Student: A lysine in one of the target's loops stands out at this site, with acidic binder side chains paired to it. The target is a Planctomycetota protein containing a gamma-butyrobetaine hydroxylase-like N-terminal domain.

Its sequence: MPATPTKLEKPSDDRLRITWSDGTLREYTVRELREACPCANCREKHGGPPAPSNELPVLQPGQGGPITLAAMRPAGNYAYNIEFSDGHDSGIYMFELLYRLGKPAE

The starting nanobody: QVQLVESGGGSVQPGESLRLSCQASGRLSDLHYVAWYRQAPGKQRELVARIDIDGTAKYGDSAWGRFTISRDNTRNTVYLQMTSLNVEDTAVYYCNGERVSYGGPPGFRDYWGRGTQVTVSS

A model of the two together, with the target as the first chain:
Amino acid sequence: MPATPTKLEKPSDDRLRITWSDGTLREYTVRELREACPCANCREKHGGPPAPSNELPVLQPGQGGPITLAAMRPAGNYAYNIEFSDGHDSGIYMFELLYRLGKPAE
Amino acid sequence: QVQLVESGGGSVQPGESLRLSCQASGRLSDLHYVAWYRQAPGKQRELVARIDIDGTAKYGDSAWGRFTISRDNTRNTVYLQMTSLNVEDTAVYYCNGERVSYGGPPGFRDYWGRGTQVTVSS
């Protein structure tokens, strides 16, 4: 059976931890997720993104620090739309991708 | 959407106290937690205090024993009472909150205020 997320945790403002339905626990750096983003090109090929990656970034308070996660919204039952503190929100991260990224957590 | 607005910042002398307020535009009970962070010039942003929806509080190392976080759901406000301030407490203080959603794979959204300046100098 395909694994699905059952819990999201942020152990720090630069880390994400996902508990998967098979009991697997994986940890990700926010930078790793940002660098793995399926870019606006992929979304443009598939029929028009939300308007995020071709806009100037909106400066937010505290943006001088590390990049953080602003939101994770389910897209159907198979992916997350992930928004970052720099305003980038055009990536759809398939659960299958997230299951392979990162590293095991204890 | 939730907006978080900080107030109560200002300039004080070492040893004095300040109370910061963070008022939410939506229901405070919709937020899984509310936290205060701070960032001094040239430093990384750091957690000062967090209060969960059940009232459980957690403090960063710099705040331990001097600061108290509390929440008032009827006023939609979270407070940070700061005592025994010193120059190292000078920073912009930011209110942060998180909404969590259920009903399938879990999700979340973070909200940040614009910050309030606290300056401690003699």

Tutor: That is target Lys10, numbering each chain sequentially. Every structure here, and every rise, fall or tie, is computed rather than measured. Substitutions are in the binder, and each mutant is compared with the best design so far, the incumbent.

Student: Suppose the starting design acquires Pro105Asp and Arg109His in CDR3. Which way does binding move?

Tutor: Sharply downward, by prediction. Asp105 still meets target Pro74 and Phe95, but brings charge to a nonpolar patch. His109 keeps target Ala71 but loses arginine's salt bridge to target Glu83. Either could be responsible.

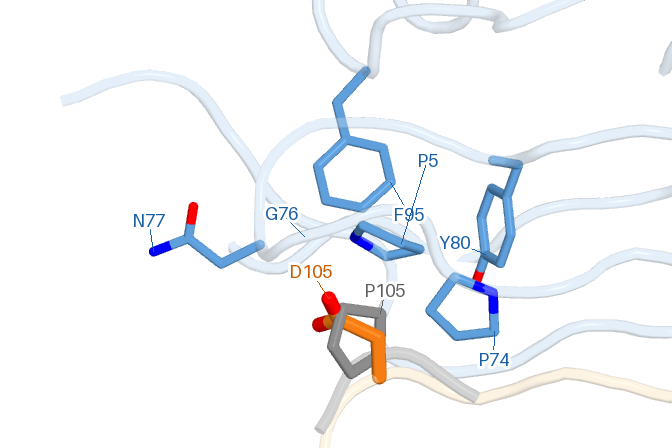
Pro105Asp near target Pro74 and Phe95, with the old side chain gray, the new orange and target residues blue. Here and below, any dashes link polar atoms that lie close in one sampled model; the description keeps to bonds found in a majority of the models.

Student: Do Gly107Asn and Arg109His weaken the interaction?

Tutor: Yes, severely, in the prediction. Gly107 only grazes target Leu8, Met72 and Pro74, and the mutant cannot be placed reliably. The recurring Arg109His is suspect, but never appears alone.

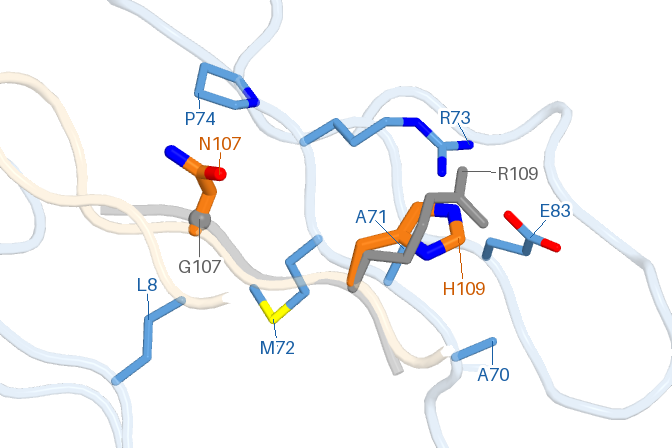
Gly107Asn and Arg109His near target Met72, Pro74 and Glu83.

Student: Your call on Pro106Leu: keep, cut or indifferent?

Tutor: Cut; predicted binding is far worse. Pro106 nestles against target Pro5, Thr6, Lys7 and Leu8, its backbone hydrogen-bonding to target Tyr80. Leucine keeps that bond but loses Pro5, and binder Pro105 leaves target Phe95. Proline's rigid ring probably shapes the loop.

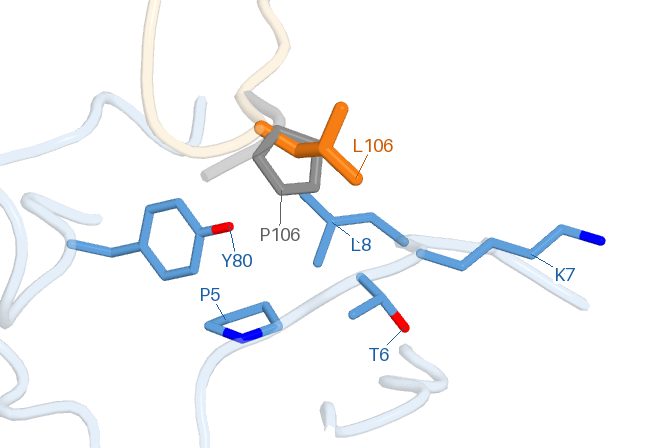
Pro106Leu near target Pro5, Leu8 and Tyr80.

Student: What happens with Pro106Arg and Phe108Asp?

Tutor: Binding likely plummets, and no dependable pose emerges. Phe108 normally lies among target Leu8, Lys10, Leu69, Ala71 and Met72, pairing backbones with Met72. Charges probably suit neither its mostly greasy berth nor the proline's.

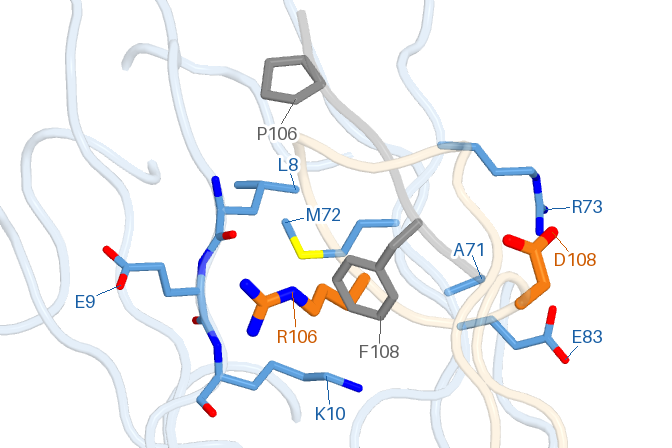
Pro106Arg and Phe108Asp laid onto the earlier pose, near target Leu8, Lys10 and Met72.

Student: Is Phe108Asn with Arg109Thr a downgrade?

Tutor: Yes, a large predicted downgrade, again with uncertain placement. Small polar groups presumably cannot replace the ring's nonpolar surface or arginine's pairing with target Glu83.

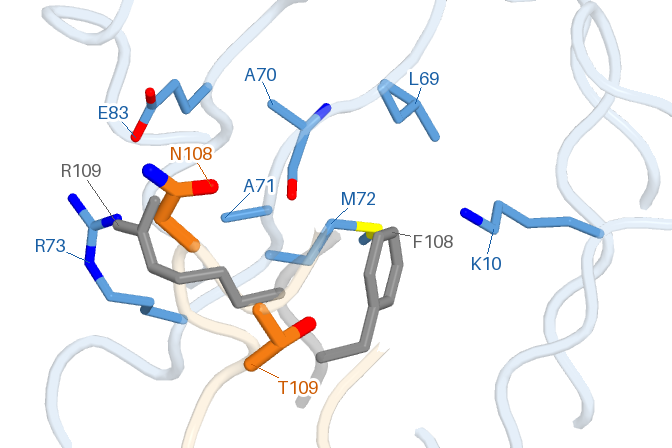
Phe108Asn and Arg109Thr laid onto the earlier pose, near target Leu69, Ala71 and Glu83.

Student: If the incumbent acquires Asp110Ala, where does binding go?

Tutor: Probably nowhere. The salt bridge to target Lys10 disappears, while contact and backbone pairing with target Ala70 survive. The backbone seems to matter more than the charge. The starting design stays.

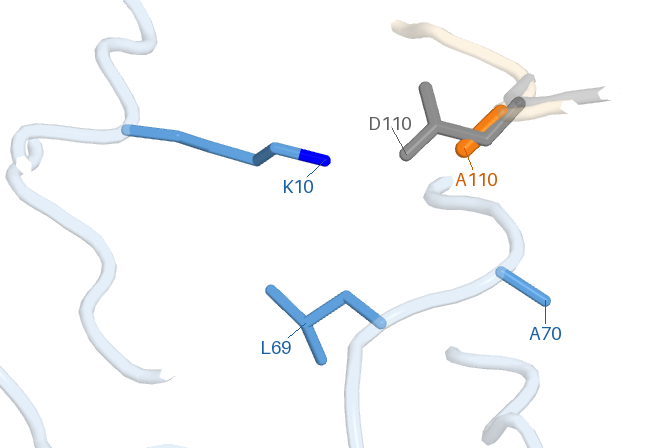
Asp110Ala near target Lys10 and Ala70.

Student: Do Glu98Gly and Gly107Ile, both in CDR3, weaken the interaction?

Tutor: No, it is predicted to tighten, making this the incumbent. Ile107 rests on target Pro74, which glycine only brushed. Target Lys10 loses its salt bridges to binder positions 98 and 110, but gains contact with binder Tyr33 and a hydrogen bond from binder Arg50 to its backbone. Binder Tyr102 reaches target Lys7, while Phe108 leaves target Leu8. Neither substitution can claim the gain alone.

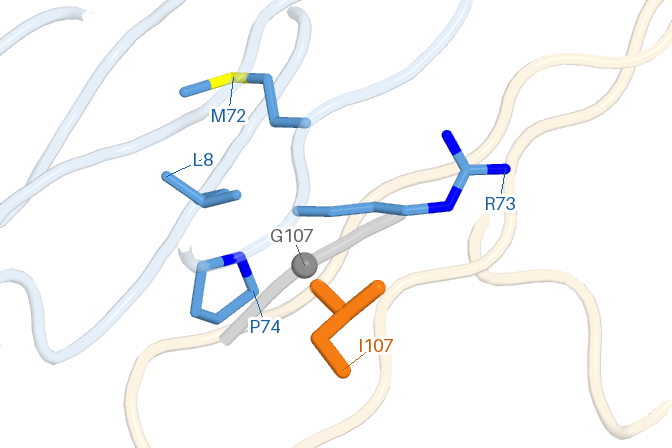
Gly107Ile near target Met72 and Pro74.

Student: Keep or cut Pro106Gly with Ile107Tyr?

Tutor: Cut; modelled binding falls steeply. Gly106 gives up proline's snug fit and its hydrogen bond to target Tyr80, which binder Pro105 takes over. Tyr107 merely skims target Pro74. A floppier loop and an ill-fitting ring may both contribute.

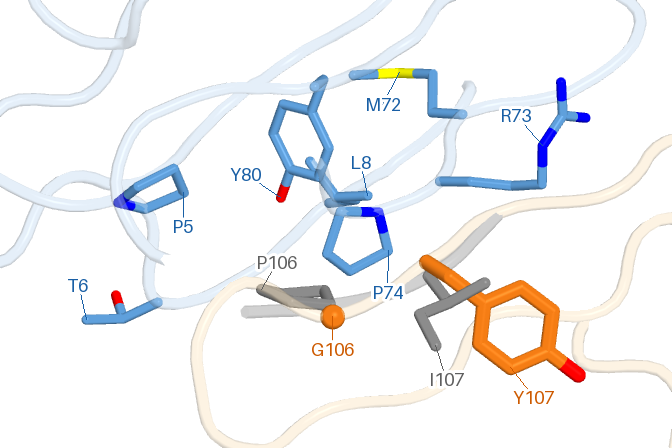
Pro106Gly and Ile107Tyr near target Leu8, Pro74 and Tyr80.

Student: What happens with Val100Ile and Asp110Ala?

Tutor: Binding likely rises, and both are carried forward. In CDR3, isoleucine's extra carbon turns a glancing touch on target Leu8 into solid hydrophobic contact. Ala110 retains the backbone pairing with target Ala70. Its earlier neutrality points to Ile100, though the background has changed.

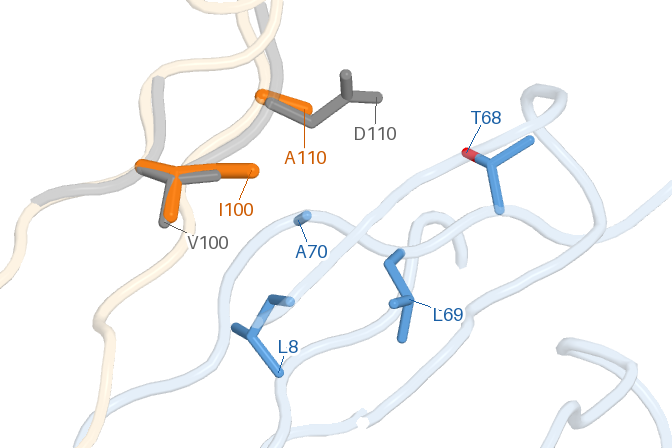
Val100Ile and Asp110Ala near target Leu8 and Ala70.

Student: Should Ile100Thr with Ile107Leu count as a downgrade?

Tutor: Yes, a predicted downgrade. Leu107 still reaches target Pro74, but the shorter, polar Thr100 hardly meets target Leu8, which is the more visible loss.

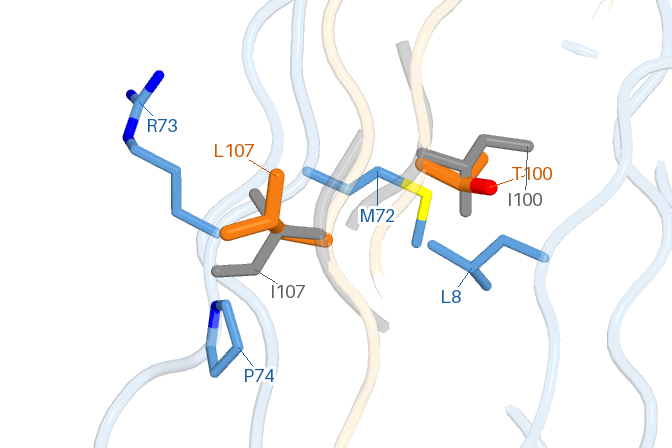
Ile100Thr and Ile107Leu near target Leu8 and Pro74.

Student: Suppose we add Ile107Glu and Phe108His. Which direction?

Tutor: Far downward, most likely, with no trustworthy pose. Both swap hydrophobic groups for polar ones, plausibly spoiling contact with target Pro74, Leu69 and Ala71.

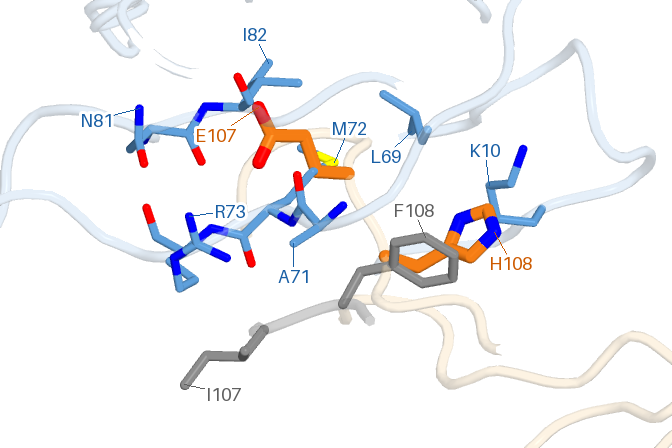
Ile107Glu and Phe108His laid onto the earlier pose, near target Leu69, Ala71 and Met72.

Student: Do Tyr33Asp, in CDR1, and Pro106Met weaken the interaction?

Tutor: Yes, greatly, as modelled. Despite its complementary charge, Asp33 scarcely reaches target Lys10, where tyrosine lay closely. Met106 finds no lasting contact, and binder Pro105 loses target Phe95.

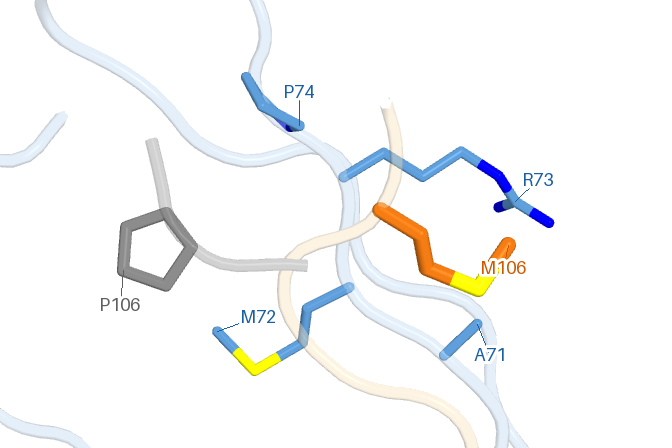
Pro106Met near target Met72 and Pro74, with the old binder laid onto the new pose.

Student: Your call on Pro106Leu with Phe108Leu?

Tutor: Cut; expected binding is much worse. Leu106 keeps proline's neighbours but loses the hydrogen bond to target Tyr80, and binder Pro105 again leaves target Phe95. Leu108 holds the backbone pairing with target Met72 but shifts from target Leu69, Ala70 and Ala71 toward Leu8. Hydrophobicity alone seems insufficient.

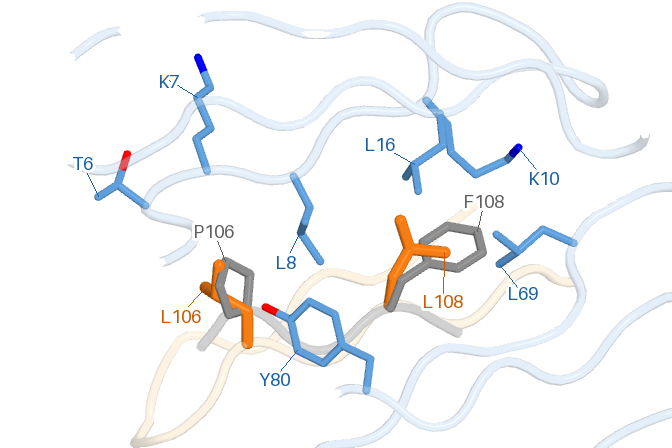
Pro106Leu and Phe108Leu near target Leu8, Leu69 and Tyr80.

Student: What happens with Lys58Glu, in CDR2?

Tutor: Binding likely drops. Neither residue touches the target consistently, so the contacts don't explain it.

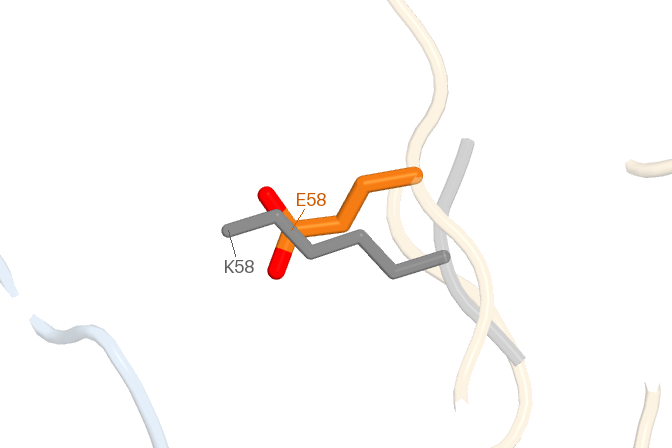
Lys58Glu, with no target residue close enough to draw.

Student: Is Phe108Tyr a downgrade?

Tutor: No, a lateral move by prediction, so phenylalanine stays. Tyrosine loses target Ala70 but keeps target Lys10, Leu69, Ala71 and the backbone pairing with Met72. The shared ring appears to be what counts.

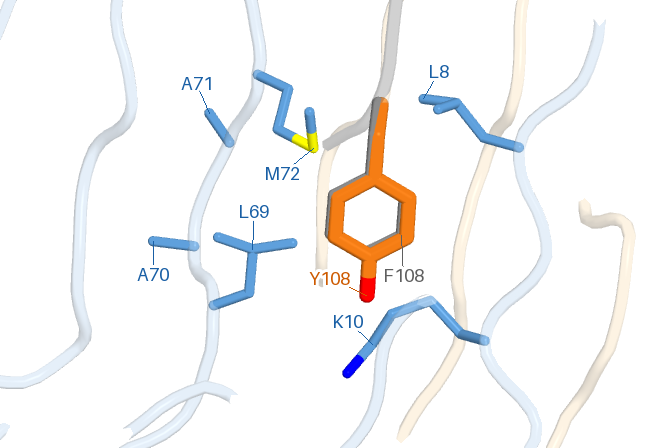
Phe108Tyr near target Lys10, Leu69 and Met72.

Student: If the incumbent acquires Gly98Glu, which way does binding move?

Tutor: Upward, most likely, giving a new incumbent. Where glycine offered nothing, the restored glutamate lies against target Lys10 and forms a salt bridge. Binder Tyr33 and Gln44 gain hydrogen bonds to the backbones of target Lys10 and Gly64, though binder Arg45 loses its salt bridge to target Asp13. This suggests that Ile107 drove the earlier gain when the glutamate was removed.

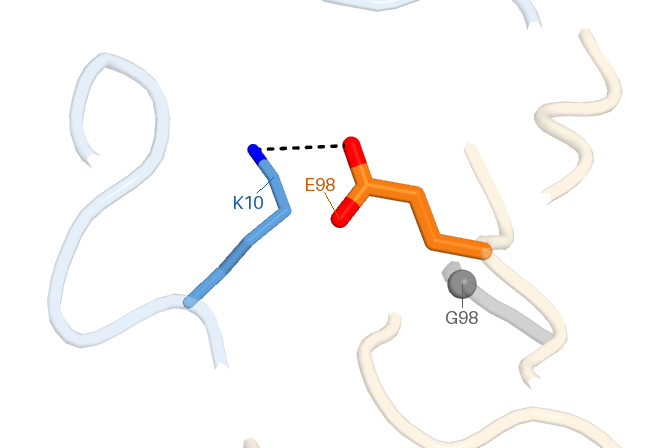
Gly98Glu near target Lys10.

Student: Does Ile100Phe weaken the interaction?

Tutor: Yes, by a wide predicted margin. Phenylalanine still meets target Leu8, but binder Tyr33 loses target Lys10, and binder Gln44 its bond to target Gly64. The bulkier ring may push the binder out of position.

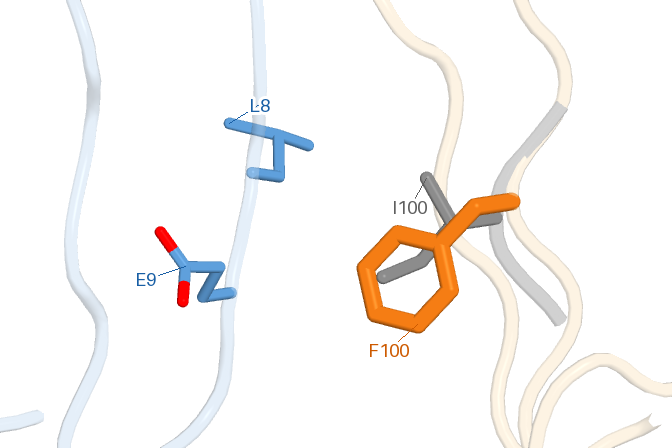
Ile100Phe near target Leu8 and Glu9.

Student: Keep, cut or indifferent on Lys58Glu with Ser101Tyr?

Tutor: Indifferent; predicted binding is flat, and the incumbent stays. Lys58 now hydrogen-bonds to the backbone of target Pro11; glutamate loses this and sits near the like-charged target Asp13. Position 101, in CDR3, makes no lasting contact either way. The contacts leave the tie unexplained.

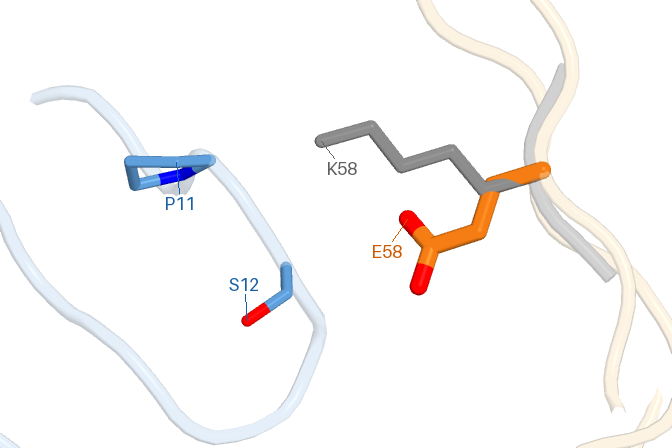
Lys58Glu near target Pro11 and Ser12.

Student: Which design comes out best?

Tutor: The one carrying Val100Ile, Gly107Ile and Asp110Ala, with Glu98 restored. It is predicted to bind far better than the start, with a confidently modelled interface.

Its sequence: QVQLVESGGGSVQPGESLRLSCQASGRLSDLHYVAWYRQAPGKQRELVARIDIDGTAKYGDSAWGRFTISRDNTRNTVYLQMTSLNVEDTAVYYCNGERISYGGPPIFRAYWGRGTQVTVSS

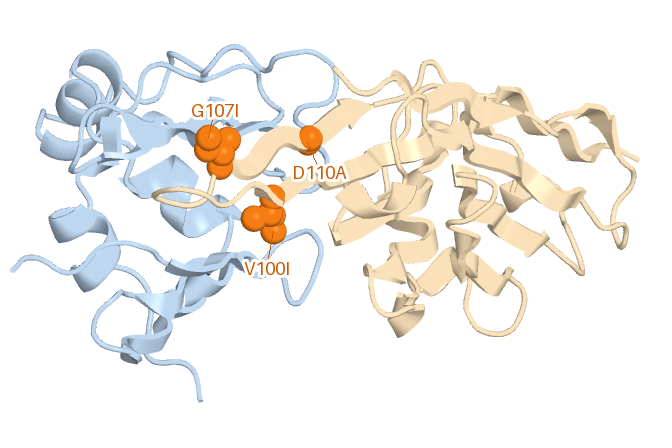
The final complex, with the target pale blue, the binder pale orange and side chains that differ from the start as orange spheres.

Student: So what does this target want?

Tutor: The predictions favor a well-shaped, largely hydrophobic CDR3. Keep Pro106 against target Pro5 through Leu8, Pro105 by target Pro74 and Phe95, and phenylalanine or tyrosine at 108, pairing backbones with target Met72. Isoleucine suits both 100, against target Leu8, and 107, against target Pro74. Around target Lys10, they favor the binder's Glu98 alongside its Tyr33 and Arg50, while 110 needs no charge to pair backbones with target Ala70.

They disfavor replacing Pro106 or putting phenylalanine at 100. On the weaker evidence of paired substitutions, they also disfavor replacing Arg109 or placing charged or small polar groups at 105, 107 and 108.